The target is an acylphosphatase from the Terrabacteria group: MEAVHLLVSGTVQGVGYRAACRRAAESAGATGWVRNLDDGRVEAVVAGSREAVEAMVVWCHEGPRAAVVDRVEAAPLDAPPPGLADRFEVR

The starting binder is a nanobody, numbered sequentially along its chain: DVQLQESGGGLVQAGGSLRLSCAASGSIDDFNMVGWWRQAPGKEREFVARITNRGRILLADSVKGRFTISIDSAENTLALQMNRLKPEDTAVYYCFAYRGKLYWGQGTQVTVSS

Here is the predicted structure of the unmutated complex.
């Protein structure tokens, strides 16, 4: 099981990013969460198999159709954070 | 299943240029996005560039102004033009394609000498 912390910059709020992220995570079999930050970025934690985490990191560089992703910062986590739900959450 | 094959890597002096190509077994235009990641010795893979099926380009900050990504639909290839190369660009470069599933190439070595 792997986990990654993600920060996504660009035109990424108000464009359906969080809902699309959840759908992508469900399709990939990943857990975690996604939320909007006050500074306009989107923050996510993604946990799952190596393949699921890789797919989600790549997806974050695309986002939904209306998004314009300028930067993705991905940092591996030593372990999935405690308290993750069984399914991917929008926060 | 989709297969991706990189070519064009090699040894080049700092300040030089290389052009990488990635050939796909299926139509490259059928993917949501295609692009390049790289991995330097002892480091994690890092994003380099991608182009979406709508033509939207994203480059990593470290390569903006030096690298250009493009698709040649007639040749069914993805290209990465790398100019003003630095020793820090030394890595194995991997082509990727994404459409709900993520596909990787086998990698091509780029070595930039000082």
């Amino acid at each position: 099981m792997e986990a990654v912390h993600l920060l996504v910059s660009g035109t990424v709020q108000g464009v359906g990013y969080r809902a699309a992220c959840r759908r992508a995570a469900e399709s990939a079999g990943a857990t975690g969460w996604v939320r909007n930050l006050d500074d306009g970025r989107v923050e996510a934690v993604v946990a799952g198999s190596r393949e699921a985490v890789e797919a989600m990191v790549v997806w974050c560089h695309e986002g939904p159709r209306a998004a314009v992703v300028d930067r993705v910062e991905a940092a591996p986590l030593d372990a999935p954070p405690p308290g993750l739900a069984d399914r991917f959450e929008v926060r | 299943d989709v297969q991706l094959q990189e070519s064009g890597g090699g040894l080049v002096q700092a300040g030089g240029s290389l052009r990488l190509s990635c050939a796909a077994s299926g139509s490259i235009d059928d993917f949501n996005m295609v692009g390049w990641w790289r991995q330097a010795p002892g480091k994690e893979r890092e994003f380099v560039a991608r182009i979406t099926n709508r033509g939207r380009i994203l480059l990593a900050d470290s390569v903006k102004g030096r690298f250009t990504i493009s698709i040649d639909s007639a040749e069914n290839t993805l290209a990465l033009q790398m100019n003003r190369l630095k020793p820090e660009d030394t890595a194995v470069y991997y082509c990727f394609a994404y459409r709900g599933k993520l596909y990787w190439g086998q990698g091509t070595q780029v070595t930039v000498s000082s």

The site spans a helix (Glu54 to Glu62), a loop carrying Arg65 and Ala67, and a strand (Val68 to Arg71). The binder's CDR1, CDR3 and framework meet the helix, while CDR2 reaches across helix, loop and strand. All structures and outcomes here are model predictions, and experiments might show otherwise. Each design mutates the template, meaning the best binder so far.

## Arginine at 58

Does binding get worse or better with Leu58→Arg? Far worse, by prediction. The binder's Leu58, in CDR2, rests against the target's Val69 and Asp70. Arginine might seem a partner for that aspartate, but the complex cannot be modelled reliably, suggesting that a long, charged chain fits poorly.

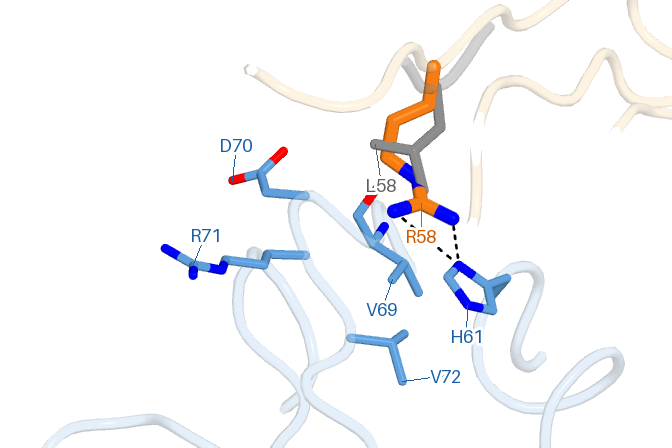
Leu58→Arg near the target's His61, Val69 and Asp70, with the old side chain gray, the new one orange and target residues blue. In every panel, a dashed line is a polar contact in that particular model; the description keeps to bonds found in a majority of the models.

## Isoleucine at 58

What does Leu58→Ile do to complex formation? It is predicted to be strongly disfavoured. Isoleucine keeps leucine's size and hydrophobicity but branches closer to the backbone. The binder's placement becomes uncertain, so shape probably matters against the target's Val69 and Asp70.

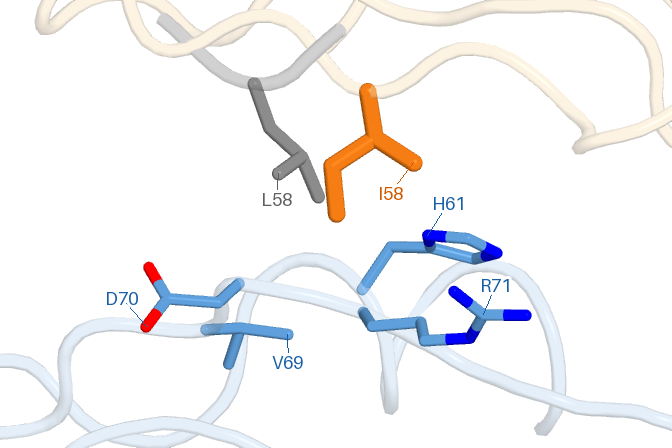
Leu58→Ile beside the target's His61, Val69, Asp70 and Arg71.

## Isoleucine at 33

Does Met33→Ile retain, exceed or fall short of the template's binding? It is expected to fall far short. Met33, in CDR1, lies against the target's Val58, Trp59 and Glu62. Isoleucine gives no dependable arrangement, perhaps because a short, branched chain cannot follow the helix as flexible methionine does.

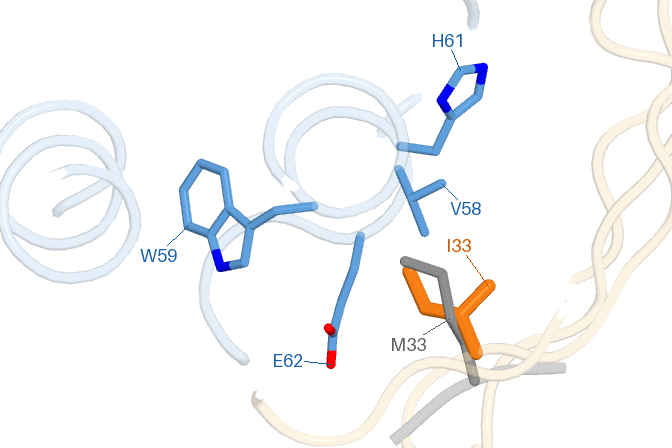
Met33→Ile with the target's Val58, Trp59, His61 and Glu62.

## Lysine at 54

Is the binder weaker or stronger with Arg54→Lys? Weaker, the model predicts. Arg54, in CDR2, leans on the target's Arg65 despite their like charges. Lysine keeps both the contact and the repulsion, so the contacts don't explain the drop, though losing arginine's flat, stackable tip may matter.

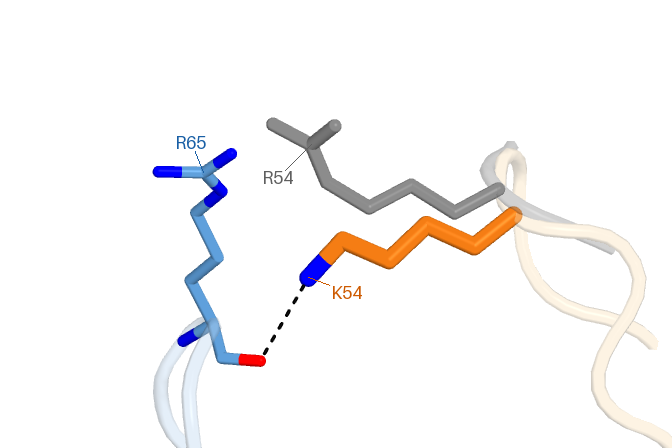
Arg54→Lys next to the target's Arg65.

## Isoleucine at 32

Does Asn32→Ile raise binding? No, predicted binding falls sharply. Asn32, in CDR1, only grazes the target's Glu62, yet isoleucine leaves the binder without a convincing position. So faint a contact cannot explain this; asparagine may help shape its own loop.

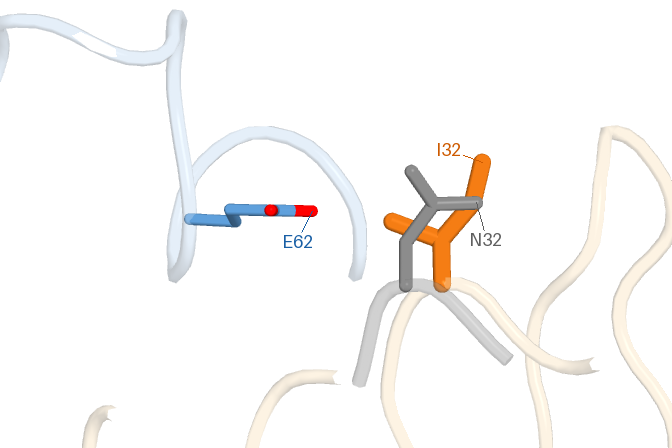
Asn32→Ile near the target's Glu62.

## Valine at 98

Would Tyr98→Val improve, impair or maintain binding? It is predicted to impair it. The CDR3 tyrosine covers the target's Val58 and Trp59. With valine the docking is uncertain, plausibly because this side chain is too short to reach the helix.

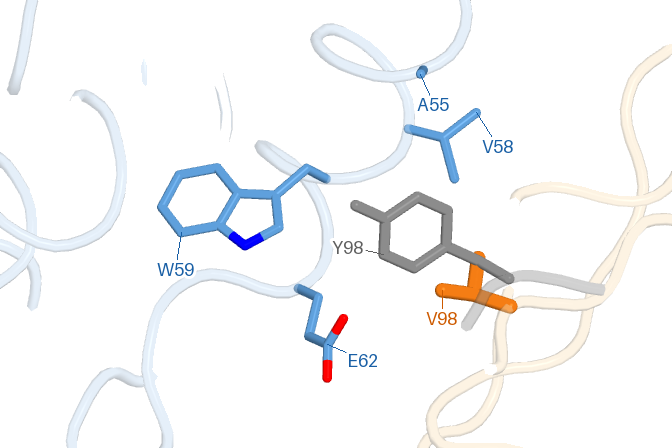
Tyr98→Val facing the target's Ala55, Val58, Trp59 and Glu62.

## Leucine at 56

Is binding worse or better with Arg56→Leu? Most likely neither, according to the model. Arg56, in CDR2, touches the target's Val68, whereas leucine makes no lasting contact. The binder's Arg54 gains a hydrogen bond to the target's Arg65 backbone, which may compensate. The template keeps Arg56.

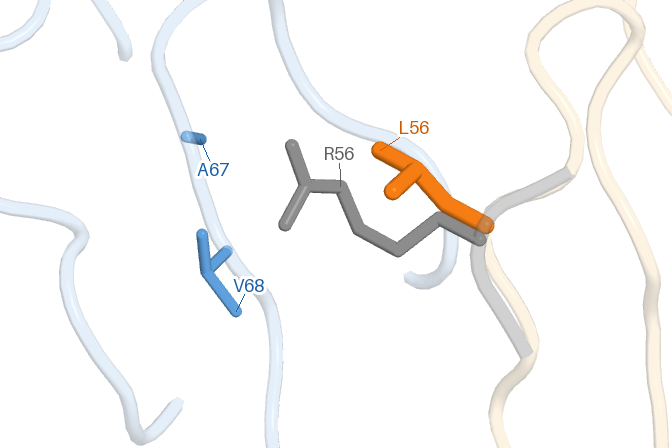
Arg56→Leu beside the target's Ala67 and Val68.

## Lysine at 98

How does Tyr98→Lys affect complex formation? It is predicted to be about unchanged. Lysine trades tyrosine's contacts with the target's Val58 and Trp59 for a salt bridge to Glu62. Elsewhere, the binder's Glu44 and Trp104 pick up the target's Pro76 and Val58, respectively, while its Leu58 loses Val69 and its Leu102 loses Glu54. These shifts seem to cancel, and Tyr98 stays.

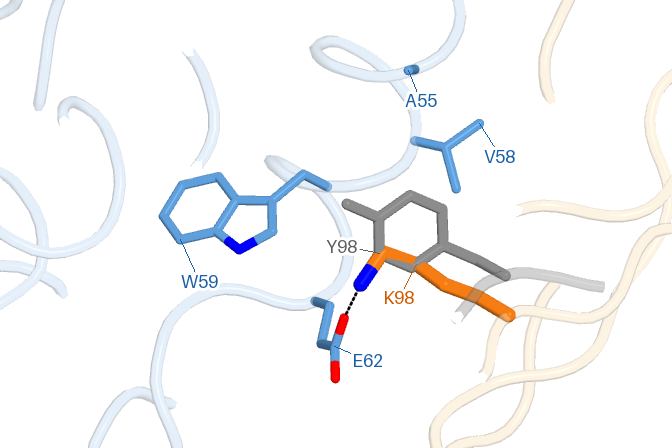
Tyr98→Lys facing the target's Ala55, Val58, Trp59 and Glu62.

## Tyrosine at 54

Does Arg54→Tyr match, beat or trail the template? It beats it in predicted binding. Tyrosine still lies against the target's Arg65, but without the like charge. Aromatic rings pair well with arginine, so this probably turns a strained contact into a favourable one. Tyr54 joins the template.

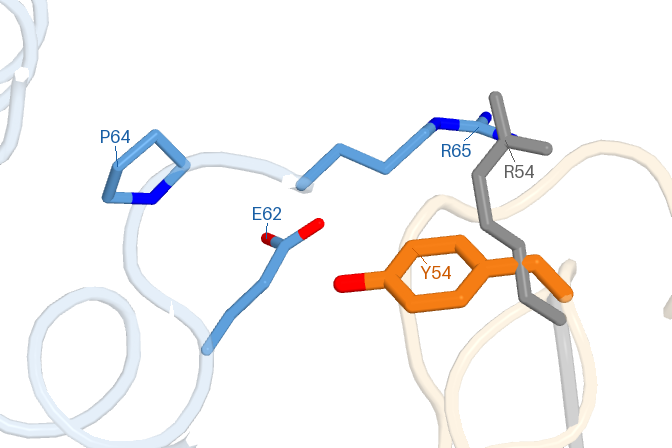
Arg54→Tyr with the target's Glu62, Pro64 and Arg65.

## Asparagine at 52

Does Thr52→Asn make the binder weaker or stronger? Neither, by prediction. Thr52, in CDR2, just brushes the target's Glu62, while asparagine presses against it and forms a hydrogen bond. The binder's Arg50 also gains a salt bridge to Glu62, and its Glu44 meets the target's Pro76. Shedding water from polar groups may offset these gains. Thr52 stays.

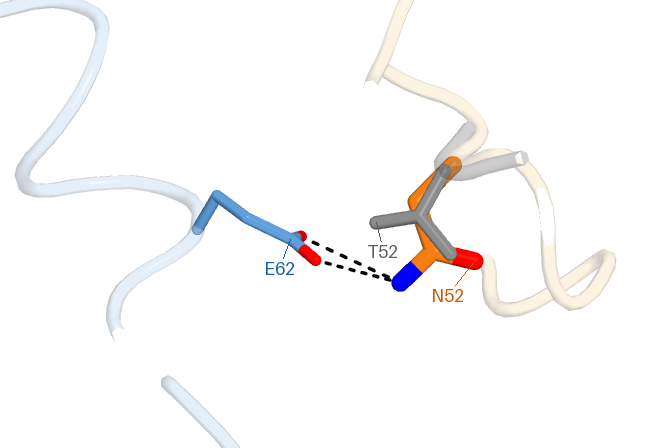
Thr52→Asn near the target's Glu62.

## Proline at 52

Will Thr52→Pro increase binding? No, it is expected to lower it greatly. Threonine's light touch on the target's Glu62 is little to lose, yet no reliable complex emerges. Proline restricts the backbone and removes its hydrogen-bond donor, which may distort CDR2.

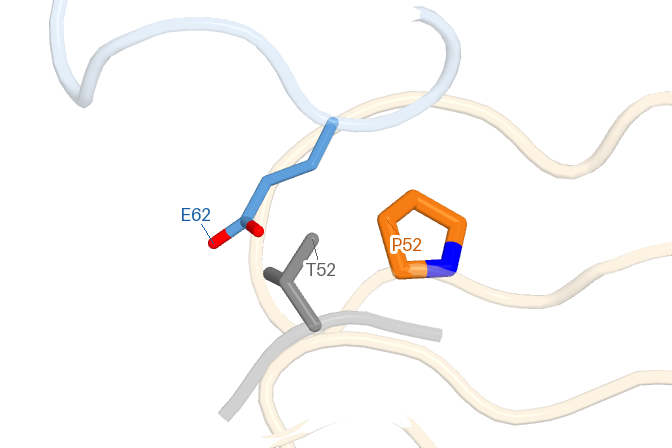
Thr52→Pro near the target's Glu62.

## Tryptophan at 58

Does Leu58→Trp help, harm or preserve binding? The prediction is severe harm. In the current template, Leu58 contacts the target's His61 as well as Val69 and Asp70. Tryptophan yields no trustworthy fit, and is probably too bulky for this space between helix and strand.

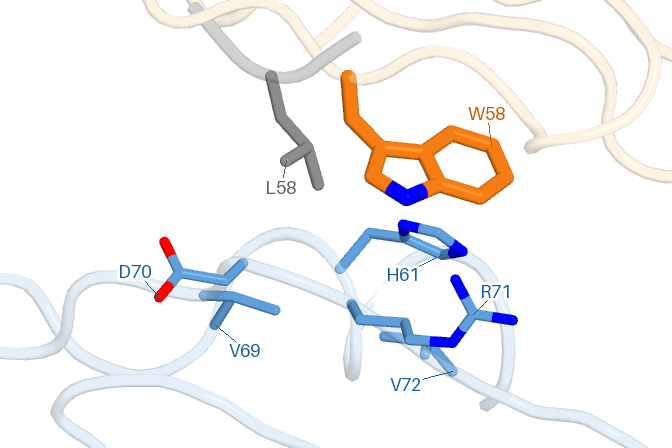
Leu58→Trp among the target's His61, Val69, Asp70, Arg71 and Val72.

## Glycine at 54

Does binding get worse or better with Tyr54→Gly? Worse, the model suggests. Glycine gives up tyrosine's contact with the target's Arg65. The binder's Arg56 also loses a hydrogen bond to the target's Ala67 backbone, and its Leu58 slips from His61 and Val69. The ring thus seems to steady CDR2, beyond simply avoiding repulsion.

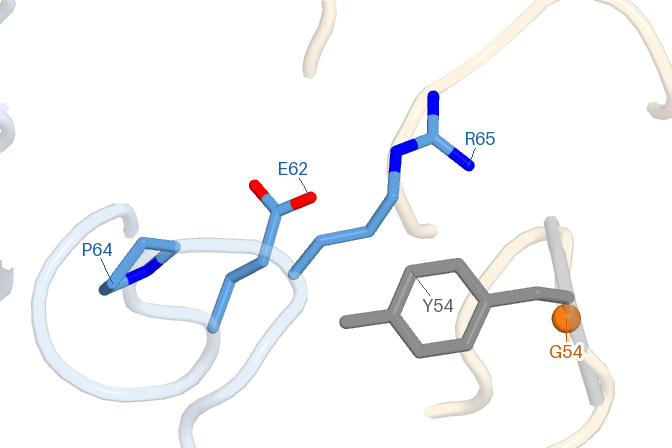
Tyr54→Gly with the target's Glu62, Pro64 and Arg65.

## Glutamine at 33

What happens to complex formation with Met33→Gln? It is predicted to be strongly favoured. Glutamine gives up methionine's contacts with the target's Trp59 and Glu62, but stays against Val58 and hydrogen-bonds to its backbone. The binder's Thr52 now settles against Glu62. Unlike isoleucine, glutamine offers methionine's reach with a polar tip, which probably anchors CDR1. Gln33 enters the template.

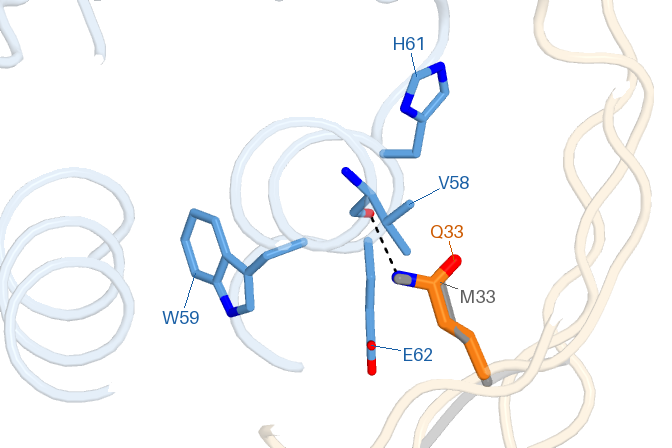
Met33→Gln with the target's Val58, Trp59, His61 and Glu62.

## Phenylalanine at 58

Does Leu58→Phe retain, exceed or fall short of the template's binding? It falls far short in the prediction. Leucine nestles against the target's His61, Val69 and Asp70, whereas the ring leaves the binding mode unresolved. As with the other replacements here, a mismatch in shape seems likely.

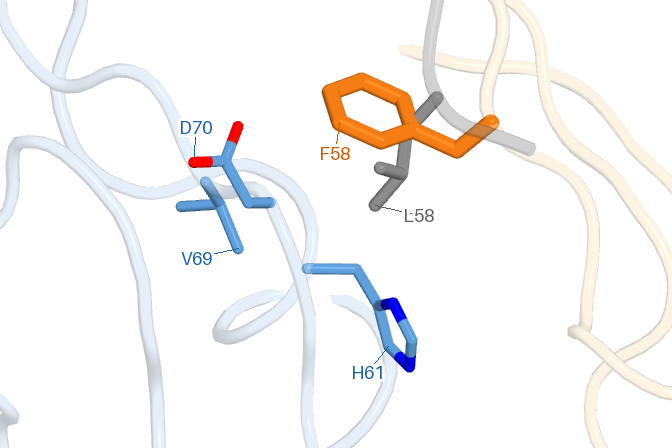
Leu58→Phe beside the target's His61, Val69 and Asp70.

## Aspartate at 102

Is the binder weaker or stronger with Leu102→Asp? Much weaker, as modelled. Leu102, in CDR3, covers the target's Glu54, Ala55 and Val58. Aspartate gives no credible docking, probably because it removes hydrophobic cover and brings a negative charge near that glutamate.

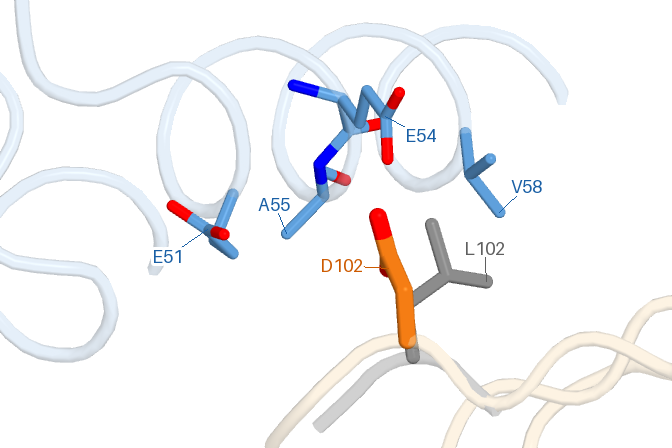
Leu102→Asp laid onto the template's pose, near the target's Glu51, Glu54, Ala55 and Val58.

## What this target wants

The best design carries Arg54→Tyr and Met33→Gln, and has a confidently modelled interface and far better predicted binding than the start: DVQLQESGGGLVQAGGSLRLSCAASGSIDDFNQVGWWRQAPGKEREFVARITNYGRILLADSVKGRFTISIDSAENTLALQMNRLKPEDTAVYYCFAYRGKLYWGQGTQVTVSS

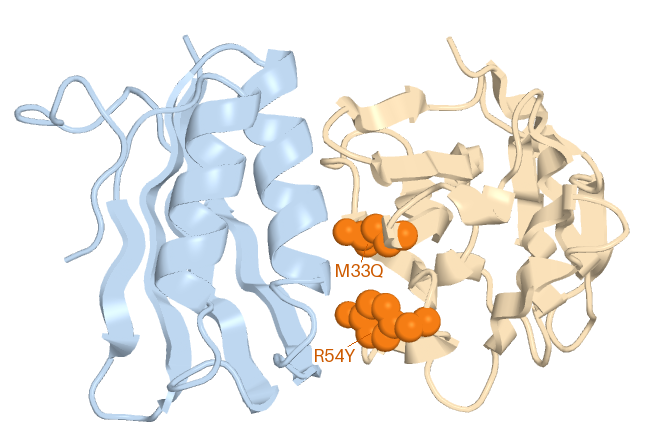
The whole final complex, with the target pale blue, the binder pale orange and the mutated side chains as orange spheres.

On the helix, the predictions favour hydrophobic cover around the target's Val58, supplied by the binder's Trp37, Phe96, Tyr98 and Leu102, together with a slender polar side chain, Gln33, that reaches the backbone. Position 98 appears to need length, since lysine serves about as well as tyrosine and valine does not.

Along the loop and strand, they favour an uncharged aromatic at binder position 54 against the target's Arg65, and leucine at binder position 58, where every replacement tried fares far worse. The binder's Phe47 and Arg50 also meet the target's His61, its Asp61 pairs with Arg71, and its Trp104 bonds to Glu54, though none of these is tested by mutation.

In the binder, the predictions argue against isoleucine at 32 or 33, proline at 52, positive charge or glycine at 54, and aspartate at 102. New bonds to the target's Glu62 bring no clear predicted gain, so a polar contact is best judged by what it displaces as well as what it adds.